Student: The target is diaminopimelate epimerase from Bacillota: MRFWKYHGIGNDFILVEDFLGNLLDCAPALAEALCHRNFGIGGDGLVLITQDQGLYTMRIFNPDGTEAEMCGNAIRCVADHLFVQGYAAGETLYIDTLSGVKEISRVGDLYAVDMGEPQFSGADLPSGGAQAVETSRGSLQVYPVSMGNPHGVVFVDDLPAVDFSRLGPVLEKHPMWPAHANIEFVGVQHATALQVKVWERGAGPTLACGTGACAAAVWAARLGLAERQVTVQLPGGHLQIRWEDNNHVWMIGPAVRVFEGYYHNNIS

The starting binder is a nanobody, numbered sequentially along its chain: QLQLVESGGGLVQAGGSMRLSCAASRNILIYIMGWHRQAPGKQRELVAKIAAANAEYADSVKGRFTISRDNTKNTVYLQMNSLKVEDTAVYYCAALSLATGQEYWGQGTQVTVSS

Predicted complex (target, then binder):
Amino acid sequence: MRFWKYHGIGNDFILVEDFLGNLLDCAPALAEALCHRNFGIGGDGLVLITQDQGLYTMRIFNPDGTEAEMCGNAIRCVADHLFVQGYAAGETLYIDTLSGVKEISRVGDLYAVDMGEPQFSGADLPSGGAQAVETSRGSLQVYPVSMGNPHGVVFVDDLPAVDFSRLGPVLEKHPMWPAHANIEFVGVQHATALQVKVWERGAGPTLACGTGACAAAVWAARLGLAERQVTVQLPGGHLQIRWEDNNHVWMIGPAVRVFEGYYHNNIS
Amino acid sequence: QLQLVESGGGLVQAGGSMRLSCAASRNILIYIMGWHRQAPGKQRELVAKIAAANAEYADSVKGRFTISRDNTKNTVYLQMNSLKVEDTAVYYCAALSLATGQEYWGQGTQVTVSS
């Protein structure tokens, strides 16, 4: 089985072309095997690129075999693959996902993804906007927003000093959320630069979260702490976030092909 | 605990200029900083506020007053030009934490504009 090993700011993926969708039924088991760091290729996920009538579809399977609907880091990797392989023409590409069709374009050596519009109300968010949450370390303001999934943005004076492993689960699972949420702890470096650490819903700490970077940038701009175009530093690298006049949030970042190879479906 | 200390107030002739300073005891990057004033017998009113990216002014001071901040010195300034007798008030520095929602106030500095 031919594969390409990619990462977007440290979030690494095993990309496999499956244009006819023949691997979809076994994709959960295949992801468990291939993503294993010691016995497989190693990765944060298996990405199948399928196709129907010229529309490419990204399907993402986590190491535990569950399927993700969308990942901004994975879709940049898929875009790079399609351009490098000569399957795409021009500078703009549309890729279908379980969360709908996404627009991606090349911007120099980077890829810009239309992440859609932020939503400040909805079924996955608390009613009434920002919430004061009492913790063992005092009161924190939590700023809710959805980028298709729920986020709680928390601004802090000293990001390295945050007790991330203690506060993350408390805020993720706080009763304010109908179905839990991703939590962004945000340090403002200056009007065009943010540092962010993300506690992802159901996953805990991660190196990179594209929707988390968007959520942080959106609330920073809305509160007047930052401009609508910012660089967001995550543990895995930098993303540029642009909240455009049409209300769409664009995420711009790299995709890196690390190596490619052939996976042997084992014959002992 | 954030502490705010105002300075620069005093007596000035109408048409003159004055600069107020507000020193914060810690980093102010995630605070909305502001100046309010209270004239004798009147309610306290917002004069200007500033976050990292923008500033906002009361209509009565637009074009005459400028708020600015120096984040490296944790200091906020109010430059007051073309002063009028009606600008006479105690001027208070204020801060709103976007991390906690807590408000902090300075003790105020008197500005007196004489005719």

How does it sit?

Tutor: All structures and binding changes here are computed by a model, not measured. In the binder's CDR1, R26 forms a salt bridge with target D157, and I30 rests against target F155, V156, D157 and V188. In CDR2, A52 and A53 make backbone hydrogen bonds with target G224, while A51, A52 and A53 lie against target G224, L225 and A226, respectively. In CDR3, L98 meets target L223 and L225 and hydrogen-bonds through its backbone to target Y143. Binder A99 pairs backbones with target Q141.

Student: Taking that as the template, our best design so far, what does the binder mutation A51D do?

Tutor: The modelled interface deteriorates. Aspartate still lies against target G224, as alanine does, but binder A53 loses its hydrogen bond to G224 and its contact with target A226. A larger, charged side chain may nudge CDR2 out of position, so A51 stays.

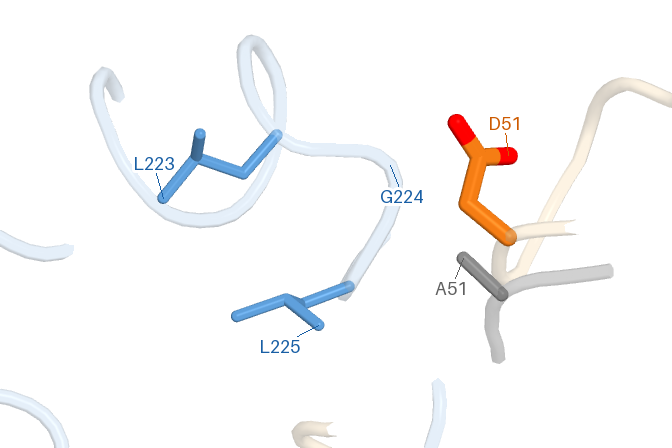
A51D beside target L223, G224 and L225, with the old side chain gray, the new one orange and target residues blue. The close-ups each come from a single predicted structure, whose polar contacts are dashed; the text counts only contacts that most of the models share.

Student: What about A99D, in CDR3?

Tutor: That is a large predicted loss. Alanine makes a backbone hydrogen bond with target Q141, whereas this variant cannot be placed reliably. Repulsion from nearby target D157 is one possible cause.

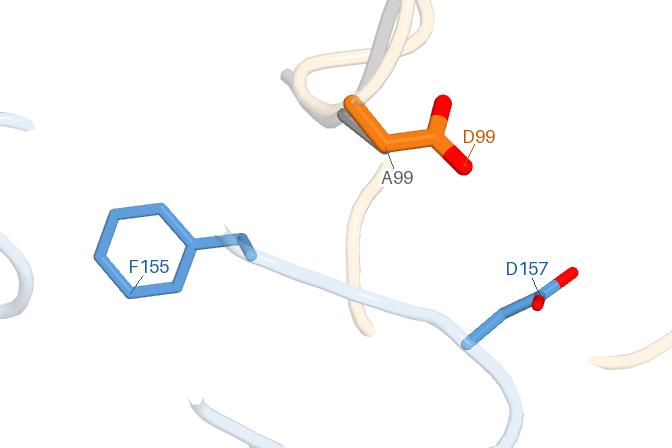
A99D near target F155 and D157.

Student: And A99I?

Tutor: It is predicted to impair binding. The bond to target Q141 survives, and isoleucine adds contacts with target V156 and D157, but binder I30 loses touch with target F155. Both replacements suggest limited room here, and the template keeps A99.

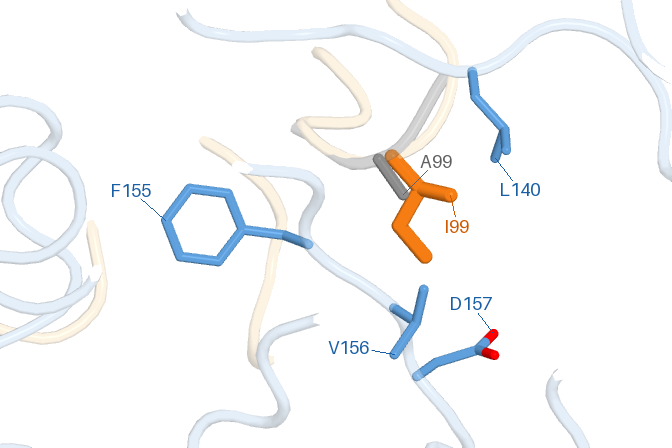
A99I with target L140, F155, V156 and D157.

Student: How does Q102E fare?

Tutor: Predicted binding is essentially unchanged. Neither side chain at this CDR3 position makes lasting contact with the target, which probably explains why the added charge matters little. Q102 stays.

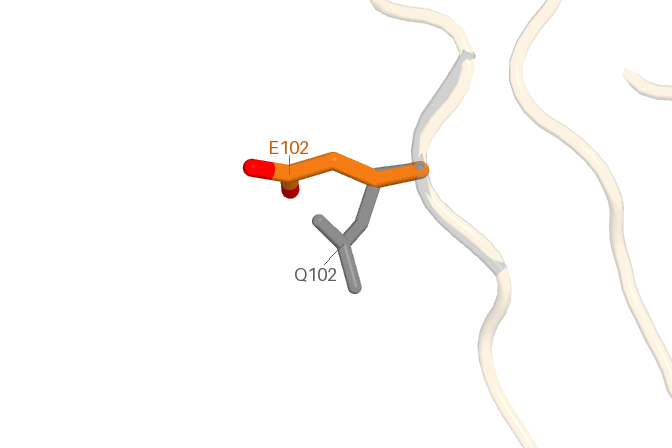
Q102E, with no target residue close enough to draw.

Student: What comes of a round with L29I+N54G?

Tutor: The modelled interface improves, and the pair enters the template. In CDR1, L29 only grazes target V188, Q189 and L225, whereas I29 settles against V188. In CDR2, glycine skims target G224, as asparagine does. Binder I30 loses its contact with target F155, so that contact seems dispensable. Isoleucine's branching may fit better, but neither mutation can take the credit alone.

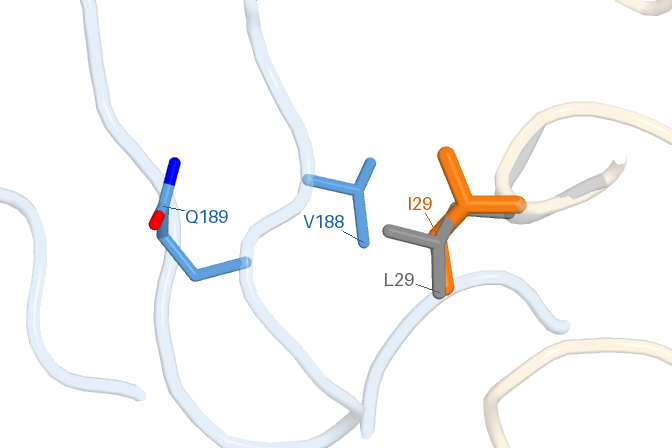
L29I beside target V188 and Q189.

Student: And A51G+A53G on that template?

Tutor: The pair is computed to be strongly unfavorable. In the template, A51 touches target G224, while A53 hydrogen-bonds to it and lies against both it and target A226. With glycines, no dependable arrangement emerges. Removing the methyl groups could cost packing and loosen CDR2, so both alanines remain.

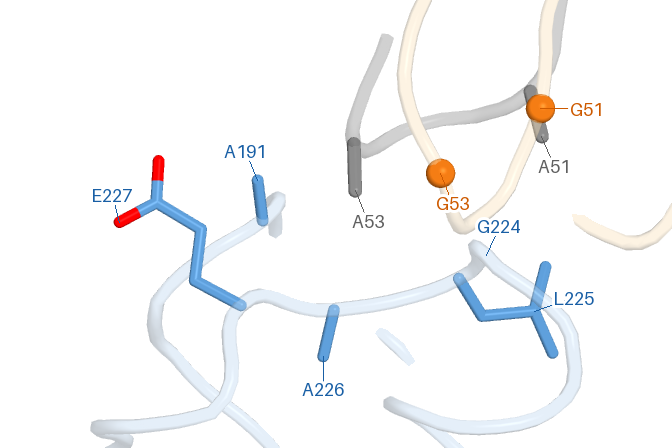
A51G+A53G laid onto the template's pose, with target A191, G224, L225, A226 and E227.

Student: What happens with I29V+L98Y?

Tutor: The variant is far less likely to bind, by the model, and is dropped. Its placement is uncertain, leaving only the old contacts as clues. Valine shortens the side chain touching target V188, while tyrosine brings a bulky ring and a hydroxyl to the nonpolar target pair L223 and L225. Either could be responsible.

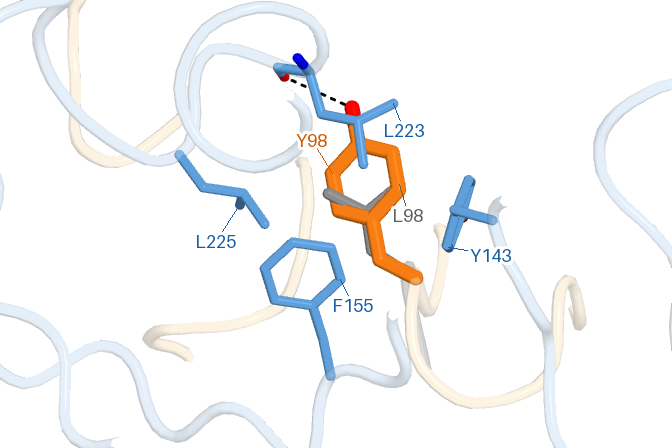
L98Y with target Y143, F155, L223 and L225.

Student: How about I30K?

Tutor: It is predicted to impair binding severely. Isoleucine nestles against target V156, D157 and V188, but the lysine variant finds no convincing fit. Although D157 offers an opposite charge, burying lysine beside the valines probably costs too much.

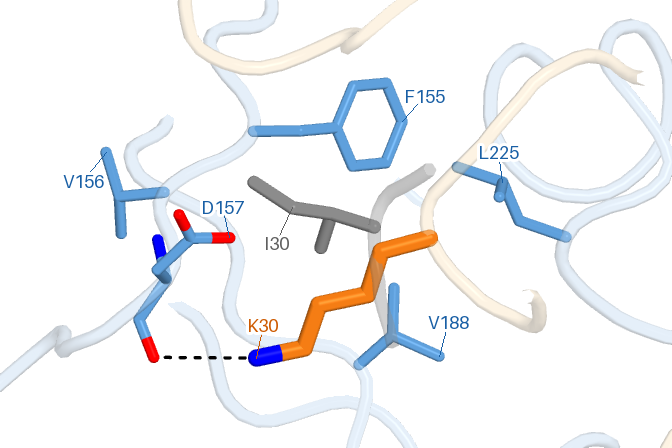
I30K among target F155, V156, D157, V188 and L225.

Student: What does G54A do?

Tutor: It is computed to be about neutral, so glycine stays. Either residue only brushes target G224, and the extra methyl group apparently adds little.

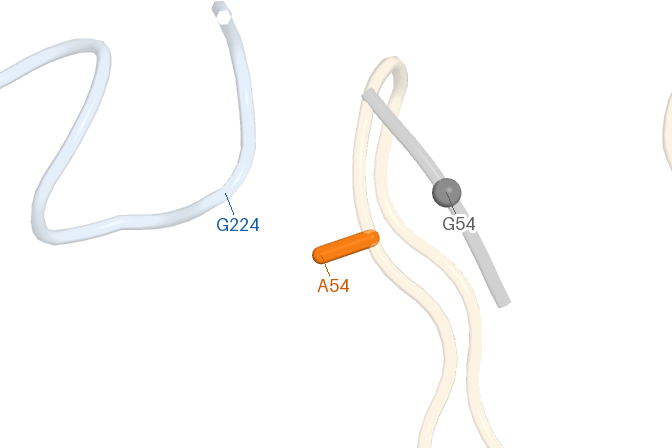
G54A beside target G224.

Student: And I30H?

Tutor: A large predicted loss follows, and I30 remains. The model cannot settle on a position for this variant. Histidine's flat, polar ring seems a poor substitute for a branched hydrocarbon against target V156 and V188, consistent with the lysine result.

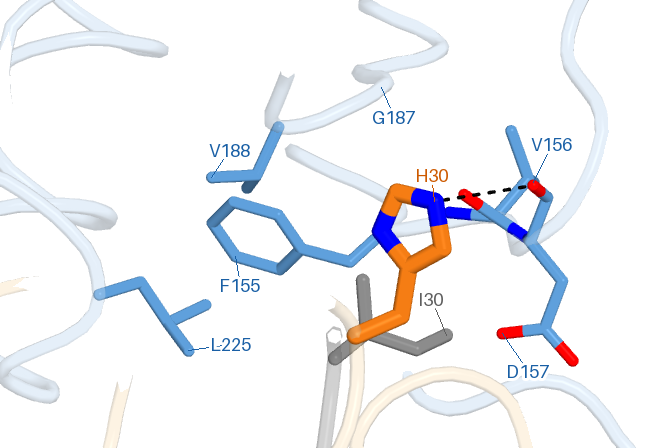
I30H among target F155, V156, D157 and V188.

Student: What is the outcome of G54S?

Tutor: It is predicted to improve binding, and S54 joins the template. Like glycine, serine makes only glancing contact with target G224. A small polar group may suit this edge of the interface, but the contacts do not explain the gain.

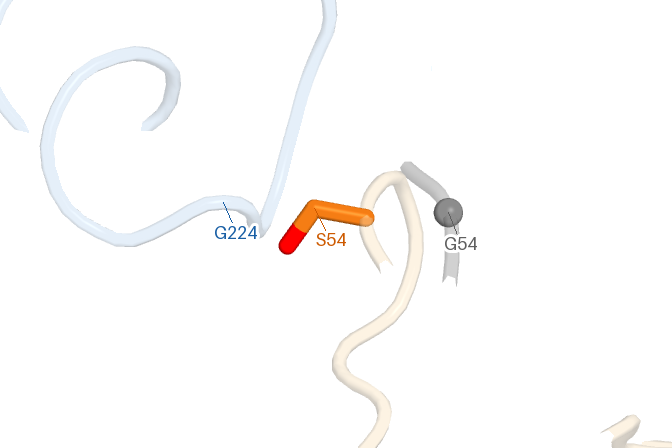
G54S beside target G224.

Student: How does the round with I29Y+I30P go?

Tutor: The modelled interface deteriorates sharply, so both isoleucines stay. In the template they share target V188, with I30 also reaching target V156 and D157, but the variant has no trustworthy placement. Tyrosine may crowd the site, and proline may distort the CDR1 backbone; their effects cannot be separated.

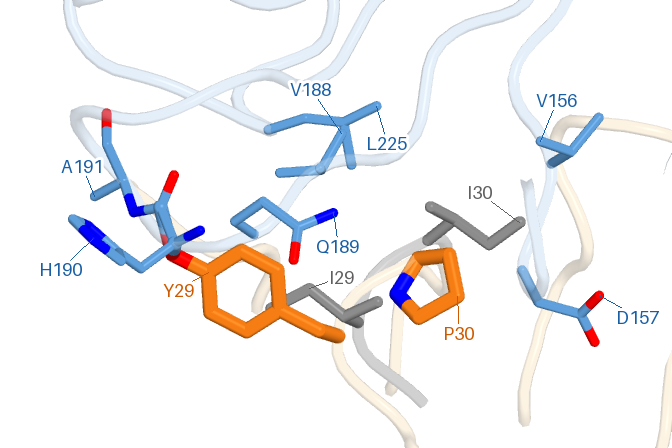
I29Y+I30P near target V156, D157, V188, Q189 and H190.

Student: And S54D+L98F?

Tutor: This pair is computed to be highly unfavorable and is set aside. The model gives no reliable complex. Aspartate puts a charge where serine skirts target G224, and phenylalanine puts a rigid ring where leucine fits against target L223 and L225. Both aromatic replacements of binder L98 accompany large predicted losses, but neither appears alone.

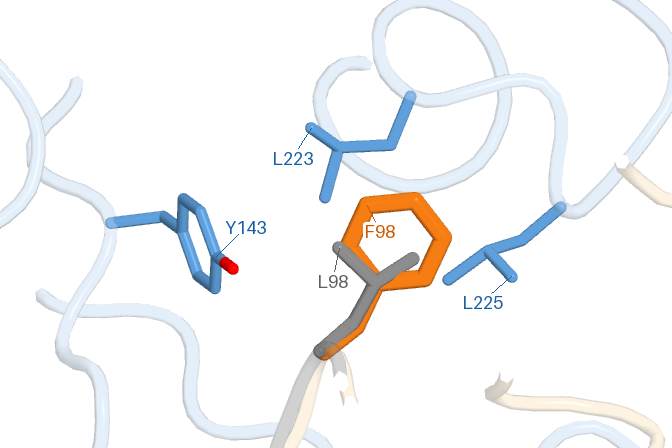
L98F with target Y143, L223 and L225.

Student: What about S54N?

Tutor: It makes the design less likely to bind, by the model, so serine stays. Both residues have only marginal contact with target G224, leaving the cause unclear. Asparagine may simply suit this loop less well.

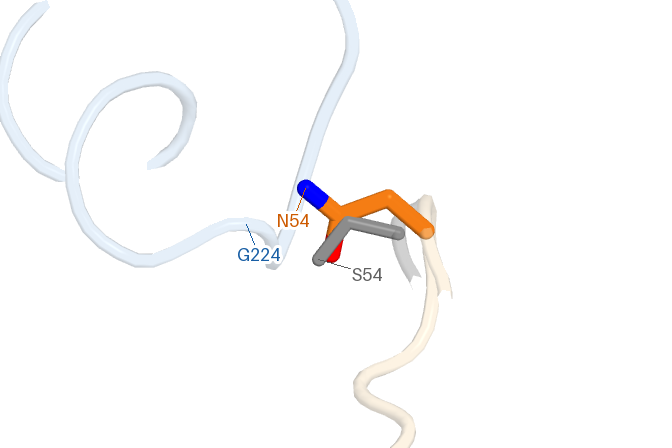
S54N beside target G224.

Student: What does I29F do?

Tutor: It brings a large predicted loss, and I29 is kept. Phenylalanine retains isoleucine's contact with target V188 and also reaches target Q189 and H190. Touching more residues need not mean fitting better, and the ring may be too bulky beside these more polar neighbors.

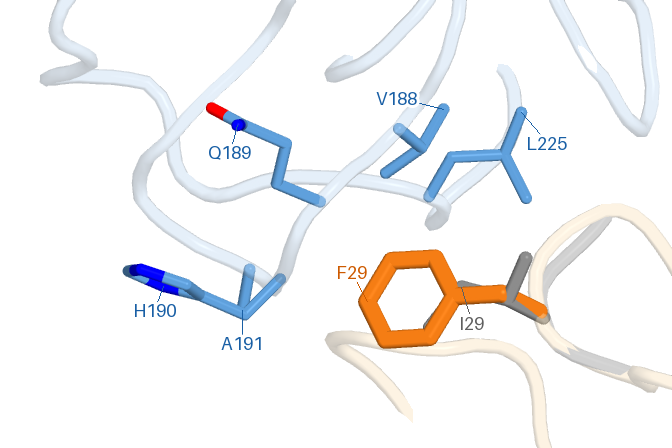
I29F with target V188, Q189, H190, A191 and L225.

Student: And A52L?

Tutor: That is a predicted gain, and L52 enters the template. Leucine preserves alanine's backbone hydrogen bond with target G224 and its contact with target L225, while extending to target H190 and A191. It probably fills space that a methyl group leaves empty, without disturbing the backbone pairing.

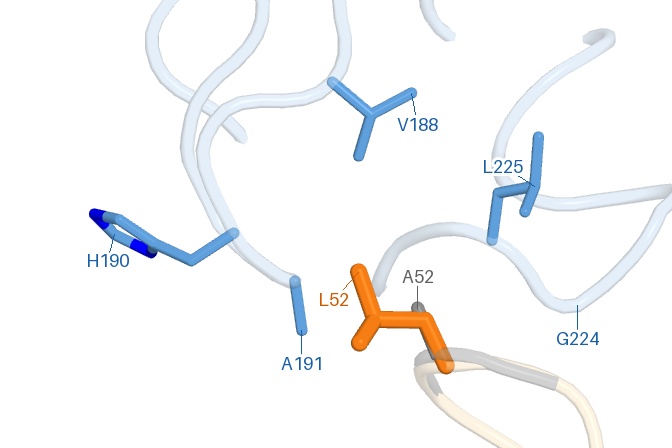
A52L with target V188, H190, A191, G224 and L225.

Student: Which design ranks best overall?

Tutor: The one carrying L29I+A52L+N54S relative to the start: QLQLVESGGGLVQAGGSMRLSCAASRNIIIYIMGWHRQAPGKQRELVAKIALASAEYADSVKGRFTISRDNTKNTVYLQMNSLKVEDTAVYYCAALSLATGQEYWGQGTQVTVSS

Its predicted binding is far better than the starting design's, and its interface is modelled with confidence.

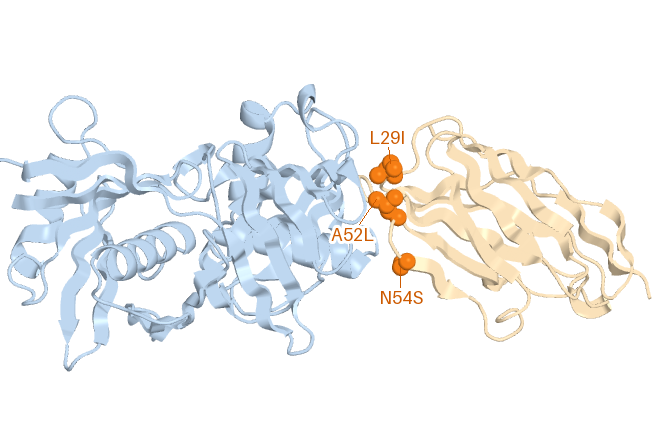
The whole final complex, with the target pale blue, the binder pale orange and side chains that differ from the start as orange spheres.

Student: So what does this target want from a binder?

Tutor: The predictions favor aliphatic side chains around a set of backbone hydrogen bonds. In CDR1, that means I29 against target V188 and I30 against target F155, V156 and V188, alongside R26's salt bridge to target D157. In CDR2, they favor alanines at 51 and 53 flanking a leucine at 52, which reaches target H190, A191 and L225 while the loop's backbone holds target G224. Serine is preferred at binder position 54, for unclear reasons. In CDR3, they favor L98 against target L223 and L225, and a small A99 pairing with target Q141.

On the binder, they argue against aspartate at 51 or 99, extra bulk at 99, lysine or histidine at 30, and an aromatic ring at 29. Rings at 98, proline at 30 and glycines at 51 and 53 also look risky, though that evidence comes only from paired mutations.